# Substitutions in a minibinder against a DUF1311 protein

The target is a DUF1311 domain-containing protein from Dyella choica.

Target sequence: MFRKSSLVFSATLCIAAFTASAQESAQFSKCLDQAAGASGKMLECHKTEVGRWDPRLNAAYQTLLHRYKDKQRAQLQQEQRAWLKHHLSETHRLAAQPEDIGDAAFLQSESFELDDLITRTLALEKLVNQK

Starting binder: SELERIEAELARVVQEILASPSDEALRRRIEELRRIIDRLVDESIESGQIFRPARDGNHMLAILESTFRRHGFEEAKRALRAPVEQ

Predicted structure:
Amino acid sequence: MFRKSSLVFSATLCIAAFTASAQESAQFSKCLDQAAGASGKMLECHKTEVGRWDPRLNAAYQTLLHRYKDKQRAQLQQEQRAWLKHHLSETHRLAAQPEDIGDAAFLQSESFELDDLITRTLALEKLVNQK
Amino acid sequence: SELERIEAELARVVQEILASPSDEALRRRIEELRRIIDRLVDESIESGQIFRPARDGNHMLAILESTFRRHGFEEAKRALRAPVEQ
């Protein structure tokens, strides 16, 4: 269901990013392949990939924060705060689900965390590259 | 820096959680952890520094609340100490 929408954008933009899952590193894809469905190994793959994207998010935000003045800076800070609060709330909600399945809640939370981090990073990098 | 000071406070609260003698003490420390996460958010936005400390604190909070709800306070403390479980 949502997997179909994850792939839709790749053909339309040709040079632009498609879905967040399509922008993950080759190392992440290889890590998941090597995990062979083992949930603990998949969680480690997600944690490692998040660590690759963290510095990109920080760099993009810092660039815009120093570039923007007055209202633009205040708007950027407000939008980043709103994003971060939602990011934390949703990752918490998913990880804290009442579950019998063990790692499923954590995998859902890590999947959202990575996808949301990538999406936000790319959105900010697009603004960096516009000027 | 202010972020480093708040991170040190996070580390202190985590140690106090591990040493909590009762369910009530643990609940009070979890509320304190939530407030520290809010401060980490504010400081990350203002300083433009790494957002990871707020996410790490949020992860700890989720583990504690999920495990405490399911298994009680001793298991929640143990889960916080353990590396990521497979």
């Amino acid at each position: 269901m949502f997997r179909k929408s994850s792939l839709v954008f790749s053909a339309t933009l040709c040079i632009a990013a498609f879905t967040a899952s399509a922008q993950e590193s080759a190392q992440f894809s290889k890590c998941l392949d090597q995990a062979a469905g083992a949930s603990g190994k998949m969680l480690e793959c997600h944690k490692t990939e998040v660590g690759r994207w963290d510095p990109r998010l920080n760099a993009a935000y810092q660039t815009l924060l120093h570039r923007y003045k007055d209202k633009q800076r205040a708007q950027l800070q407000q939008e980043q705060r709103a994003w971060l609060k939602h990011h934390l709330s949703e990752t918490h909600r998913l990880a804290a689900q009442p579950e019998d399945i063990g790692d499923a809640a954590f995998l859902q939370s890590e999947s959202f965390e990575l996808d949301d981090l990538i999406t936000r990073t790319l959105a900010l990098e697009k603004l960096v590259n516009q000027k | 820096s202010e972020l480093e000071r708040i991170e040190a406070e996070l580390a202190r609260v985590v140690q106090e959680i591990l040493a909590s003698p009762s369910d009530e003490a643990l609940r009070r420390r979890i509320e304190e952890l939530r407030r520290i996460i809010d401060r980490l958010v504010d400081e990350s936005i203002e300083s433009g520094q790494i957002f990871r400390p707020a996410r790490d604190g949020n992860h700890m909070l989720a583990i504690l609340e999920s495990t405490f709800r399911r298994h009680g306070f001793e298991e929640a403390k143990r889960a916080l100490r353990a590396p990521v479980e497979q």

All structures and binding effects here are model predictions, and experiments might show something different.

## Phenylalanine in place of Gln49, tyrosine in place of Phe51, lysine in place of Arg55

In the starting binder, which is the current lead, Gln49 grazes target Asn58 and Gln62, and Phe51 packs against target Leu57, Tyr61, Gln80 and Leu84. Arg55 forms salt bridges with target Asp54 and Glu113 and rests on His87 and Leu88.

The calculation disfavors this mutant, and it is dropped. Phe49 hydrogen-bonds to the backbone of target Asn58. Tyr51 keeps Leu84 but otherwise moves to Asp54 and His87, while Lys55 holds only Glu113. Lost packing and weaker charge pairing could both contribute.

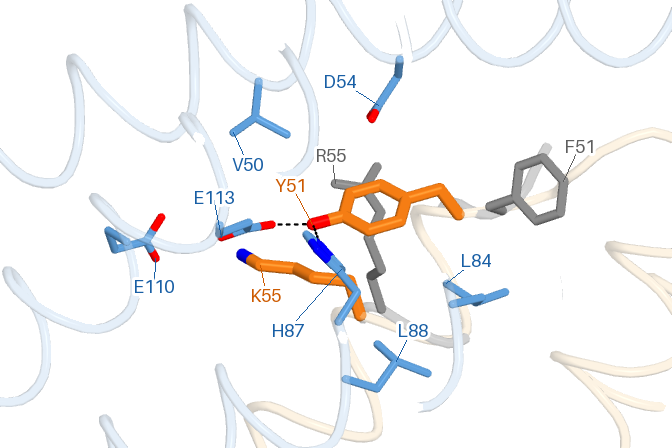
Lys55 and Tyr51 near target Asp54, Leu84, His87 and Glu113, with old side chains gray, new ones orange and target residues blue. Here and below, any dashes link polar atoms that lie close in one sampled model; the discussion ignores those that don't recur across predictions.

## Glutamine in place of Arg52

Arg52, on the binder's third helix, only brushes target Asp54.

The calculation is indifferent to the substitution, and the lead stays. Gln52 is just as peripheral, suggesting that a positive charge is dispensable here. Binder Arg70 loses its hydrogen bond to the backbone of target Gln97 at no evident cost.

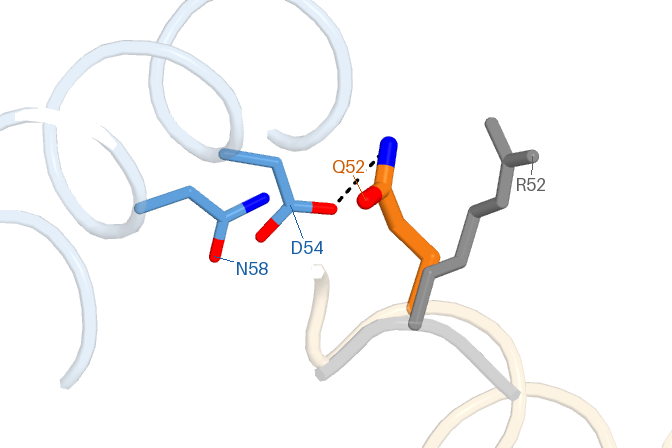
Glutamine in place of Arg52, with target Asp54 and Asn58.

## Asparagine in place of Arg52

A shorter amide takes the same binder position at the edge of target Asp54.

This mutant is disfavored and set aside. Asn52 still skims Asp54, but binder Arg55 trades its packing on target His87 and Leu88 for Val50 contact and a His87 hydrogen bond. Arg70 loses its Gln97 bond, as it did with glutamine. Asparagine suits helices less well than glutamine and may unsettle the turn carrying Arg55.

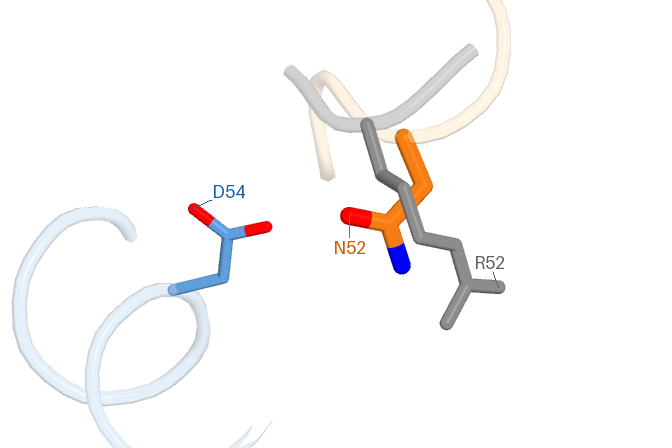
Asparagine in place of Arg52, beside target Asp54.

## Lysine in place of Glu65

Glu65, farther along the binder's third helix, hydrogen-bonds to target His92.

Reversing the charge is disfavored, so glutamate remains. Lys65 lies against His92 without the hydrogen bond. A carboxylate can accept a bond from the histidine ring and a lysine amine cannot, which probably explains the difference.

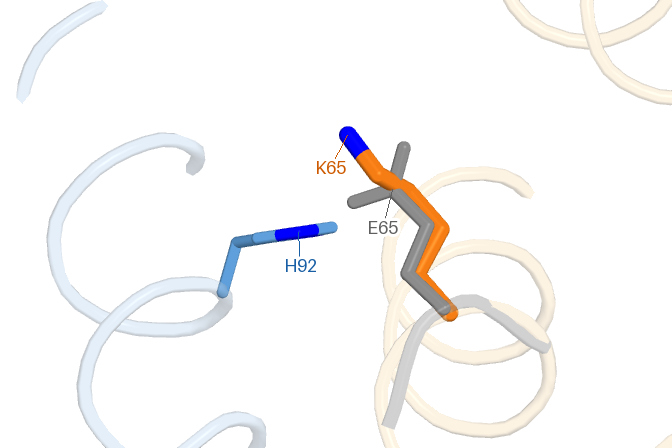
Lysine in place of Glu65, beside target His92.

## Phenylalanine in place of Arg34

Arg34 sits on the binder's second helix and has no lasting contact with the target.

The calculation goes against this mutant, and the lead is unchanged. Phe34 finds no steady partner either, yet the binder shifts position. Its Arg55 loses target Asp54, His87 and Leu88, while its Arg52 picks up Val50 and His87. The cost seems indirect, though the contacts do not show why the binder moves.

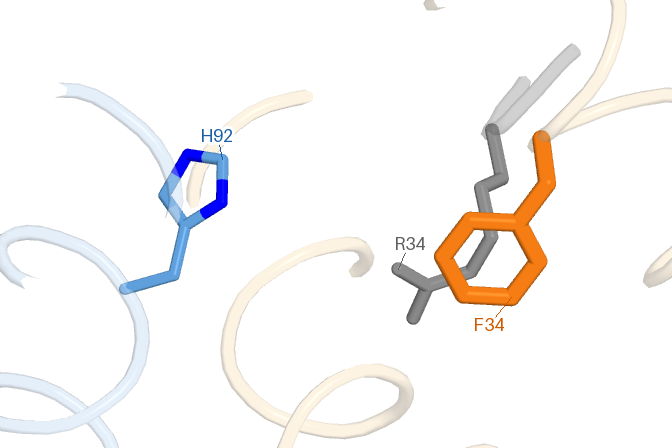
Phenylalanine in place of Arg34, with target His92.

## Tyrosine in place of Arg55

Binder Arg55 both pairs with target Asp54 and Glu113 and lies across His87 and Leu88.

Tyrosine is strongly disfavored and is not kept. Its ring preserves the His87 and Leu88 packing, but the salt bridges vanish, as does binder Arg70's bond to target Gln97. These acidic target residues appear to need a positive partner, for which packing cannot compensate.

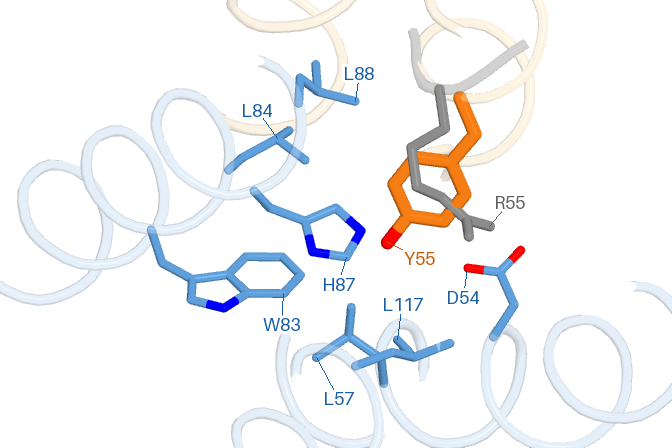
Tyrosine in place of Arg55, among target Asp54, Trp83, His87 and Leu88.

## Tyrosine in place of Arg55, valine in place of Asp56, leucine in place of Asn58

Besides the salt-bridging Arg55, this mutant replaces binder Asp56, which has no steady target partner, and binder Asn58, which rests on target Leu88 and hydrogen-bonds to its backbone and to Thr91.

It too is heavily disfavored and discarded. Tyr55 again lacks salt bridges, Val56 engages nothing, and Leu58 keeps only the packing. Binder Asp38 and Ser66 also lose target Lys85 and Ala96, respectively. Tyr55 alone is very costly, so the other substitutions cannot be judged separately.

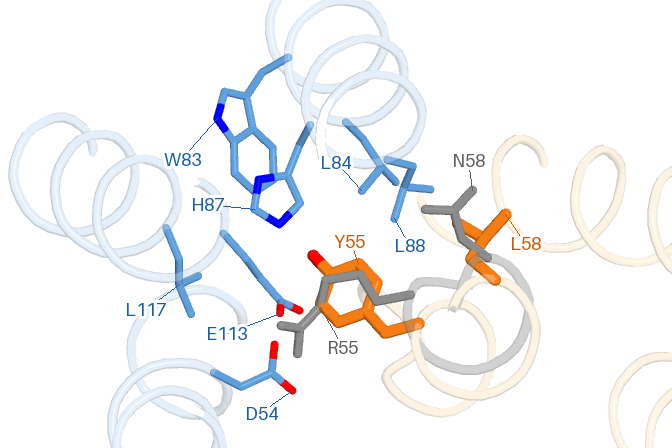
Tyr55 and Leu58 in the binder, with target Asp54, His87, Leu88 and Glu113.

## Arginine in place of Glu46

Glu46, near the end of the binder's second helix, forms a salt bridge with target Arg81.

The calculation favors the substitution, and this mutant becomes the current lead. Arg46 gives up the bridge and only grazes target Leu65 and Gln77, so the contacts do not explain the gain. Binder Asp42 also pairs with Arg81, which may make Glu46 redundant.

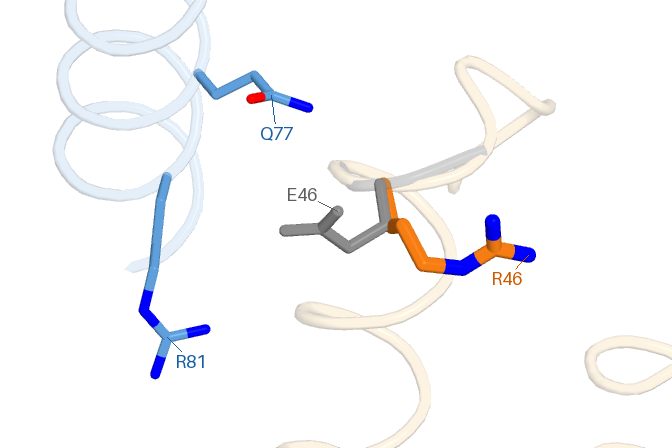
Arginine in place of Glu46, near target Gln77 and Arg81.

## Isoleucine in place of Ala54, leucine in place of Ala62, aspartate in place of Glu65

On the binder's third helix, Ala54 just reaches target Leu88, Ala62 sits against target His92, and Glu65 hydrogen-bonds to that histidine.

The combination is disfavored, leaving the Arg46 lead in place. Ile54 packs against Leu88, Leu62 spreads over His92, Ala95 and Phe106, and Asp65 keeps the hydrogen bond. However, binder Arg55 loses target Leu88, Ile63 loses Phe106, and Arg69 loses the Ala96 backbone. The larger side chains may displace useful neighbors.

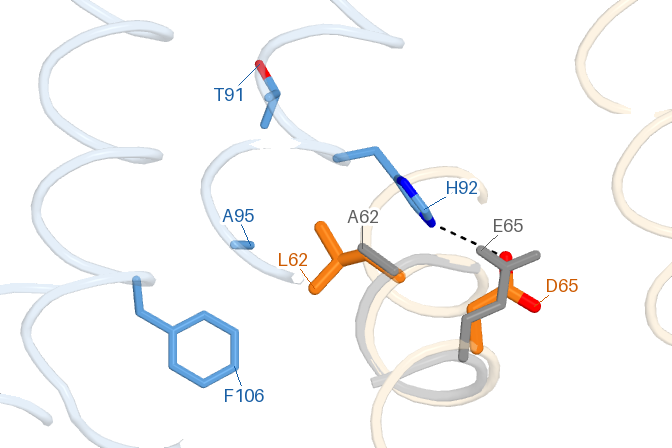
Leu62 and Asp65 in the binder, with target Thr91, His92, Ala95 and Phe106.

## Valine in place of Ile45, serine in place of Ile50, tyrosine in place of His59

Binder Ile45 packs against target Gln77, Gln80 and Arg81, with a backbone hydrogen bond to Tyr61. Ile50, in the binder's loop, touches target Asn58, and His59 hydrogen-bonds to target Glu113.

This mutant is favored, and all three substitutions join Arg46 in the current lead. Val45 retains isoleucine's contacts, Ser50 eases away from target Asn58, and Tyr59 skims Phe106 and Glu110. Binder Asn58 regains the hydrogen bond to target Thr91 seen in the starting design. The binder may seat better, but no single substitution can take the credit.

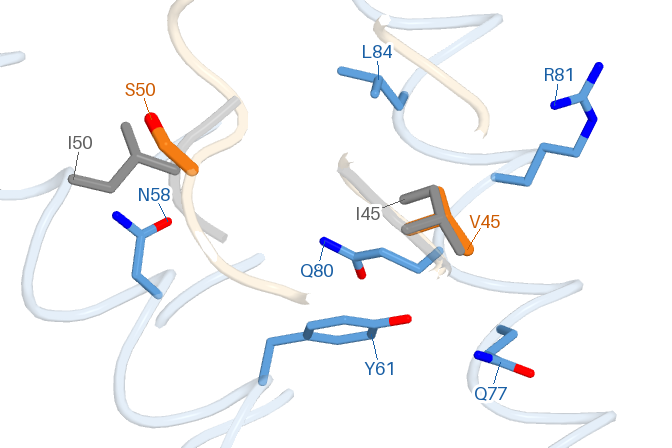
Val45 and Ser50 in the binder, near target Asn58, Tyr61, Gln77, Gln80 and Arg81.

## Alanine in place of Val41, phenylalanine in place of Val45, valine in place of Leu61

Binder Val41 nestles against target Arg81, Leu84 and Lys85. Val45 meets target Gln77, Gln80 and Arg81 and bonds to Tyr61, while Leu61 leans on target His92.

The calculation strongly disfavors this set, and none of it is retained. Ala41 reaches only Leu84, Phe45 keeps its packing but loses the Tyr61 bond, and Val61 hardly reaches His92. Positions 41 and 61 are probably underfilled and 45 overfilled, though their effects cannot be separated.

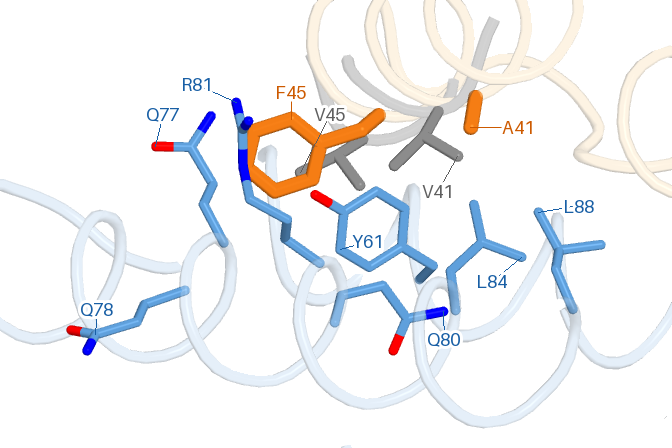
Phe45 and Ala41 in the binder, with target Tyr61, Gln77, Gln80, Arg81 and Leu84.

## Aspartate in place of Glu65

Only binder Glu65, the hydrogen-bond partner of target His92, changes here.

The mutant is neither favored nor disfavored, so the lead keeps glutamate. Asp65 preserves the bond and also packs against His92. Given the lysine result, the carboxylate seems to matter more than its reach. This also casts suspicion on Ile54 or Leu62 in the earlier Asp65 mutant, although that came from a different lead.

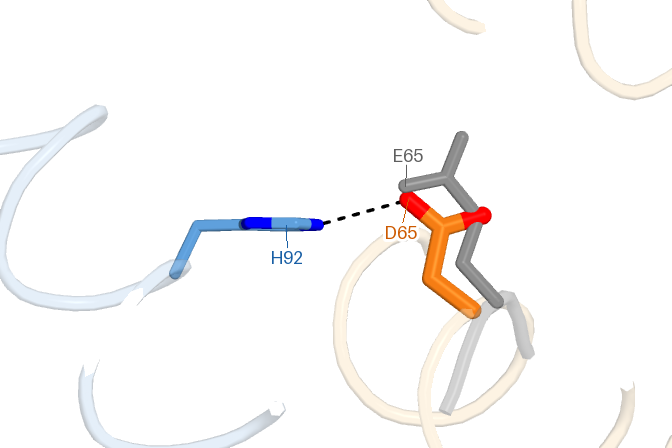
Aspartate in place of Glu65, beside target His92.

## Arginine in place of Ile30

Ile30 lies on the binder's second helix and makes no persistent contact with the target.

Arginine is sharply disfavored and goes no further. The calculation finds no reliable placement for the binder, so new contacts cannot be read. Ile30 may help pack the binder's own helices, a role that a charged side chain would fill poorly.

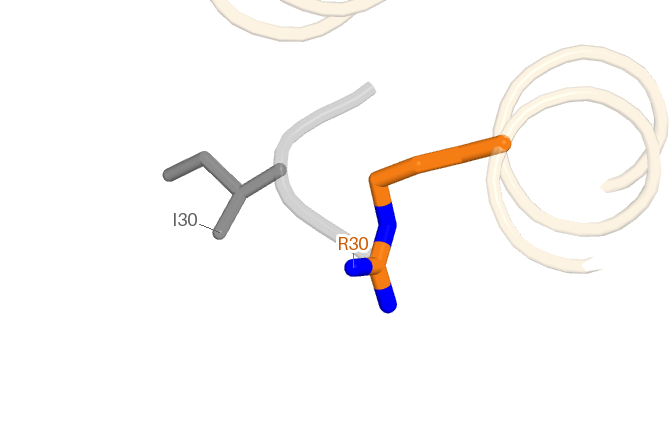
Arginine in place of Ile30, laid onto the current lead's pose, with no target residue near enough to draw.

## Asparagine in place of Leu61

Binder Leu61 offers a nonpolar surface to the ring of target His92.

The calculation weighs heavily against asparagine, and leucine stays. Asn61 scarcely meets His92 and the binder moves, with its Arg52 forming a salt bridge to target Asp54. Valine also fell short of His92, so this position likely needs a hydrophobic side chain with leucine's reach.

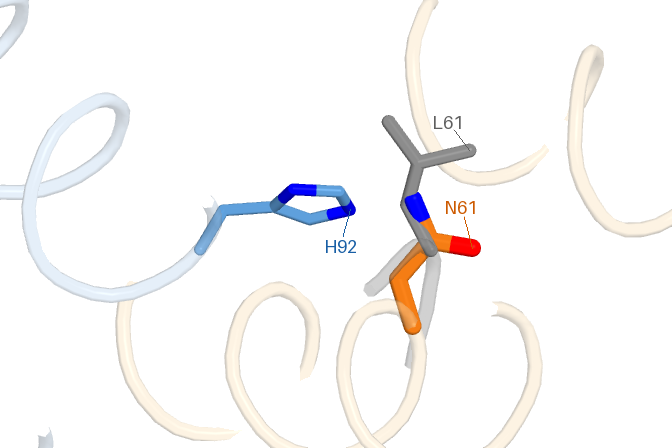
Asparagine in place of Leu61, with target His92.

## Serine in place of Gln49, valine in place of Phe51, glycine in place of Ser66

Binder Gln49 lightly touches target Asn58 and Gln62, Phe51 spans target Leu57, Tyr61, Gln80 and Leu84, and Ser66 rests on target Ala96.

This mutant is disfavored and left behind. Ser49 remains peripheral, Val51 keeps only the leucines, and Gly66 draws back from Ala96. Binder Tyr59 gains Ala95 packing and hydrogen bonds to target Ser109 and Glu113, evidently without making up the difference. The missing ring at 51 is a plausible cause.

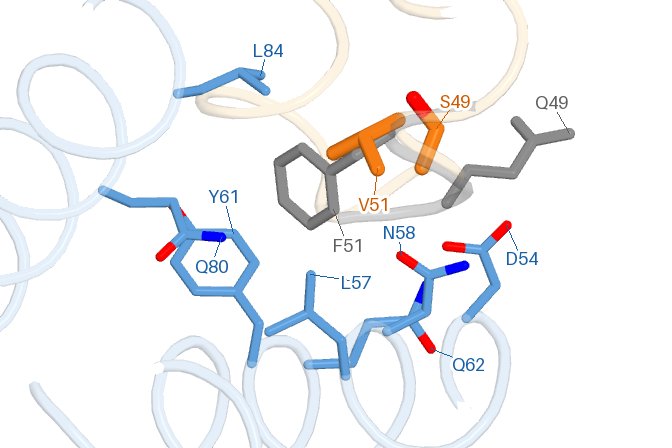
Val51 and Ser49 in the binder, with target Leu57, Asn58, Tyr61, Gln62, Gln80 and Leu84.

## Glutamine in place of Arg52, glycine in place of Ser66, leucine in place of Phe73

Binder Arg52 grazes target Asp54, Ser66 touches target Ala96, and Phe73, on the binder's fourth helix, has no steady target contact.

The calculation shows no clear preference, and the lead stands. Gln52 remains marginal, Gly66 has little contact with Ala96, and Leu73 stays out of the interface. Glycine's apparent tolerance here points further toward Val51 in the preceding mutant, without proving it responsible.

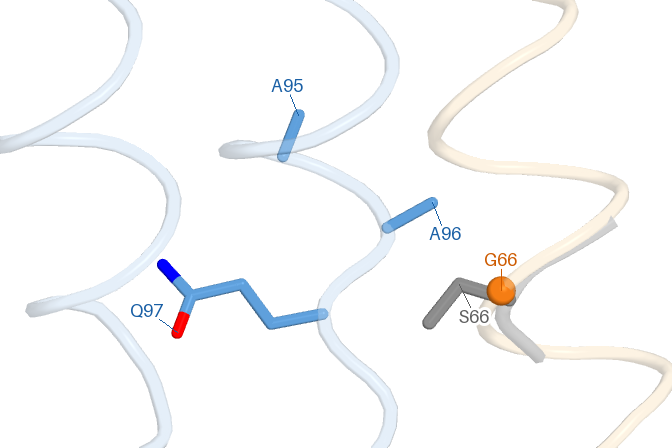
Glycine in place of Ser66, near target Ala95, Ala96 and Gln97.

## The resulting design

The best design carries valine in place of Ile45, arginine in place of Glu46, serine in place of Ile50 and tyrosine in place of His59. The calculation favors it over the start and predicts its interface with confidence.

Final binder: SELERIEAELARVVQEILASPSDEALRRRIEELRRIIDRLVDESVRSGQSFRPARDGNYMLAILESTFRRHGFEEAKRALRAPVEQ

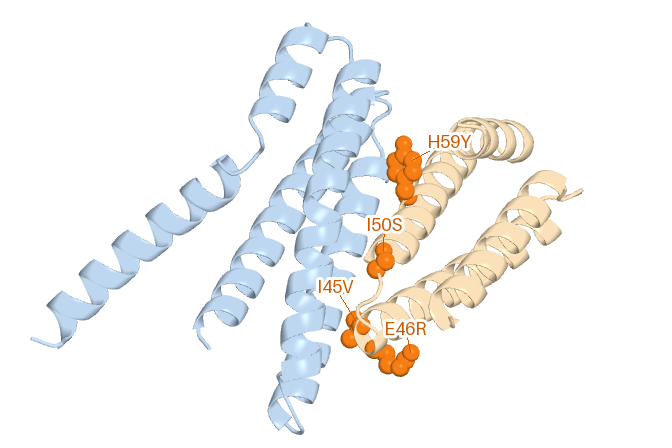
The final complex, with the target pale blue, the binder pale orange and side chains that differ from the start as orange spheres.

## What the predictions favor against this target

The clearest preferences are for arginine at binder position 55, bridging target Asp54 and Glu113, and leucine at 61, against target His92. That histidine also appears to prefer a carboxylate at 65.

Evidence from combined substitutions supports phenylalanine at 51 for target Leu57, Tyr61, Gln80 and Leu84, valine at 41, a compact branched side chain at 45, and alanine at 54 and 62. The favored design also keeps binder Asp38 and Asp42 paired with target Lys85 and Arg81, and binder Asn58 bonded to target Leu88 and Thr91. At 46, arginine is preferred to glutamate despite the lost salt bridge.

The predictions argue against removing the charge at 55, shortening 61, or placing lysine at 65 or asparagine at 52. They also disfavor arginine at 30 and phenylalanine at 34, so even positions without steady target contacts deserve care.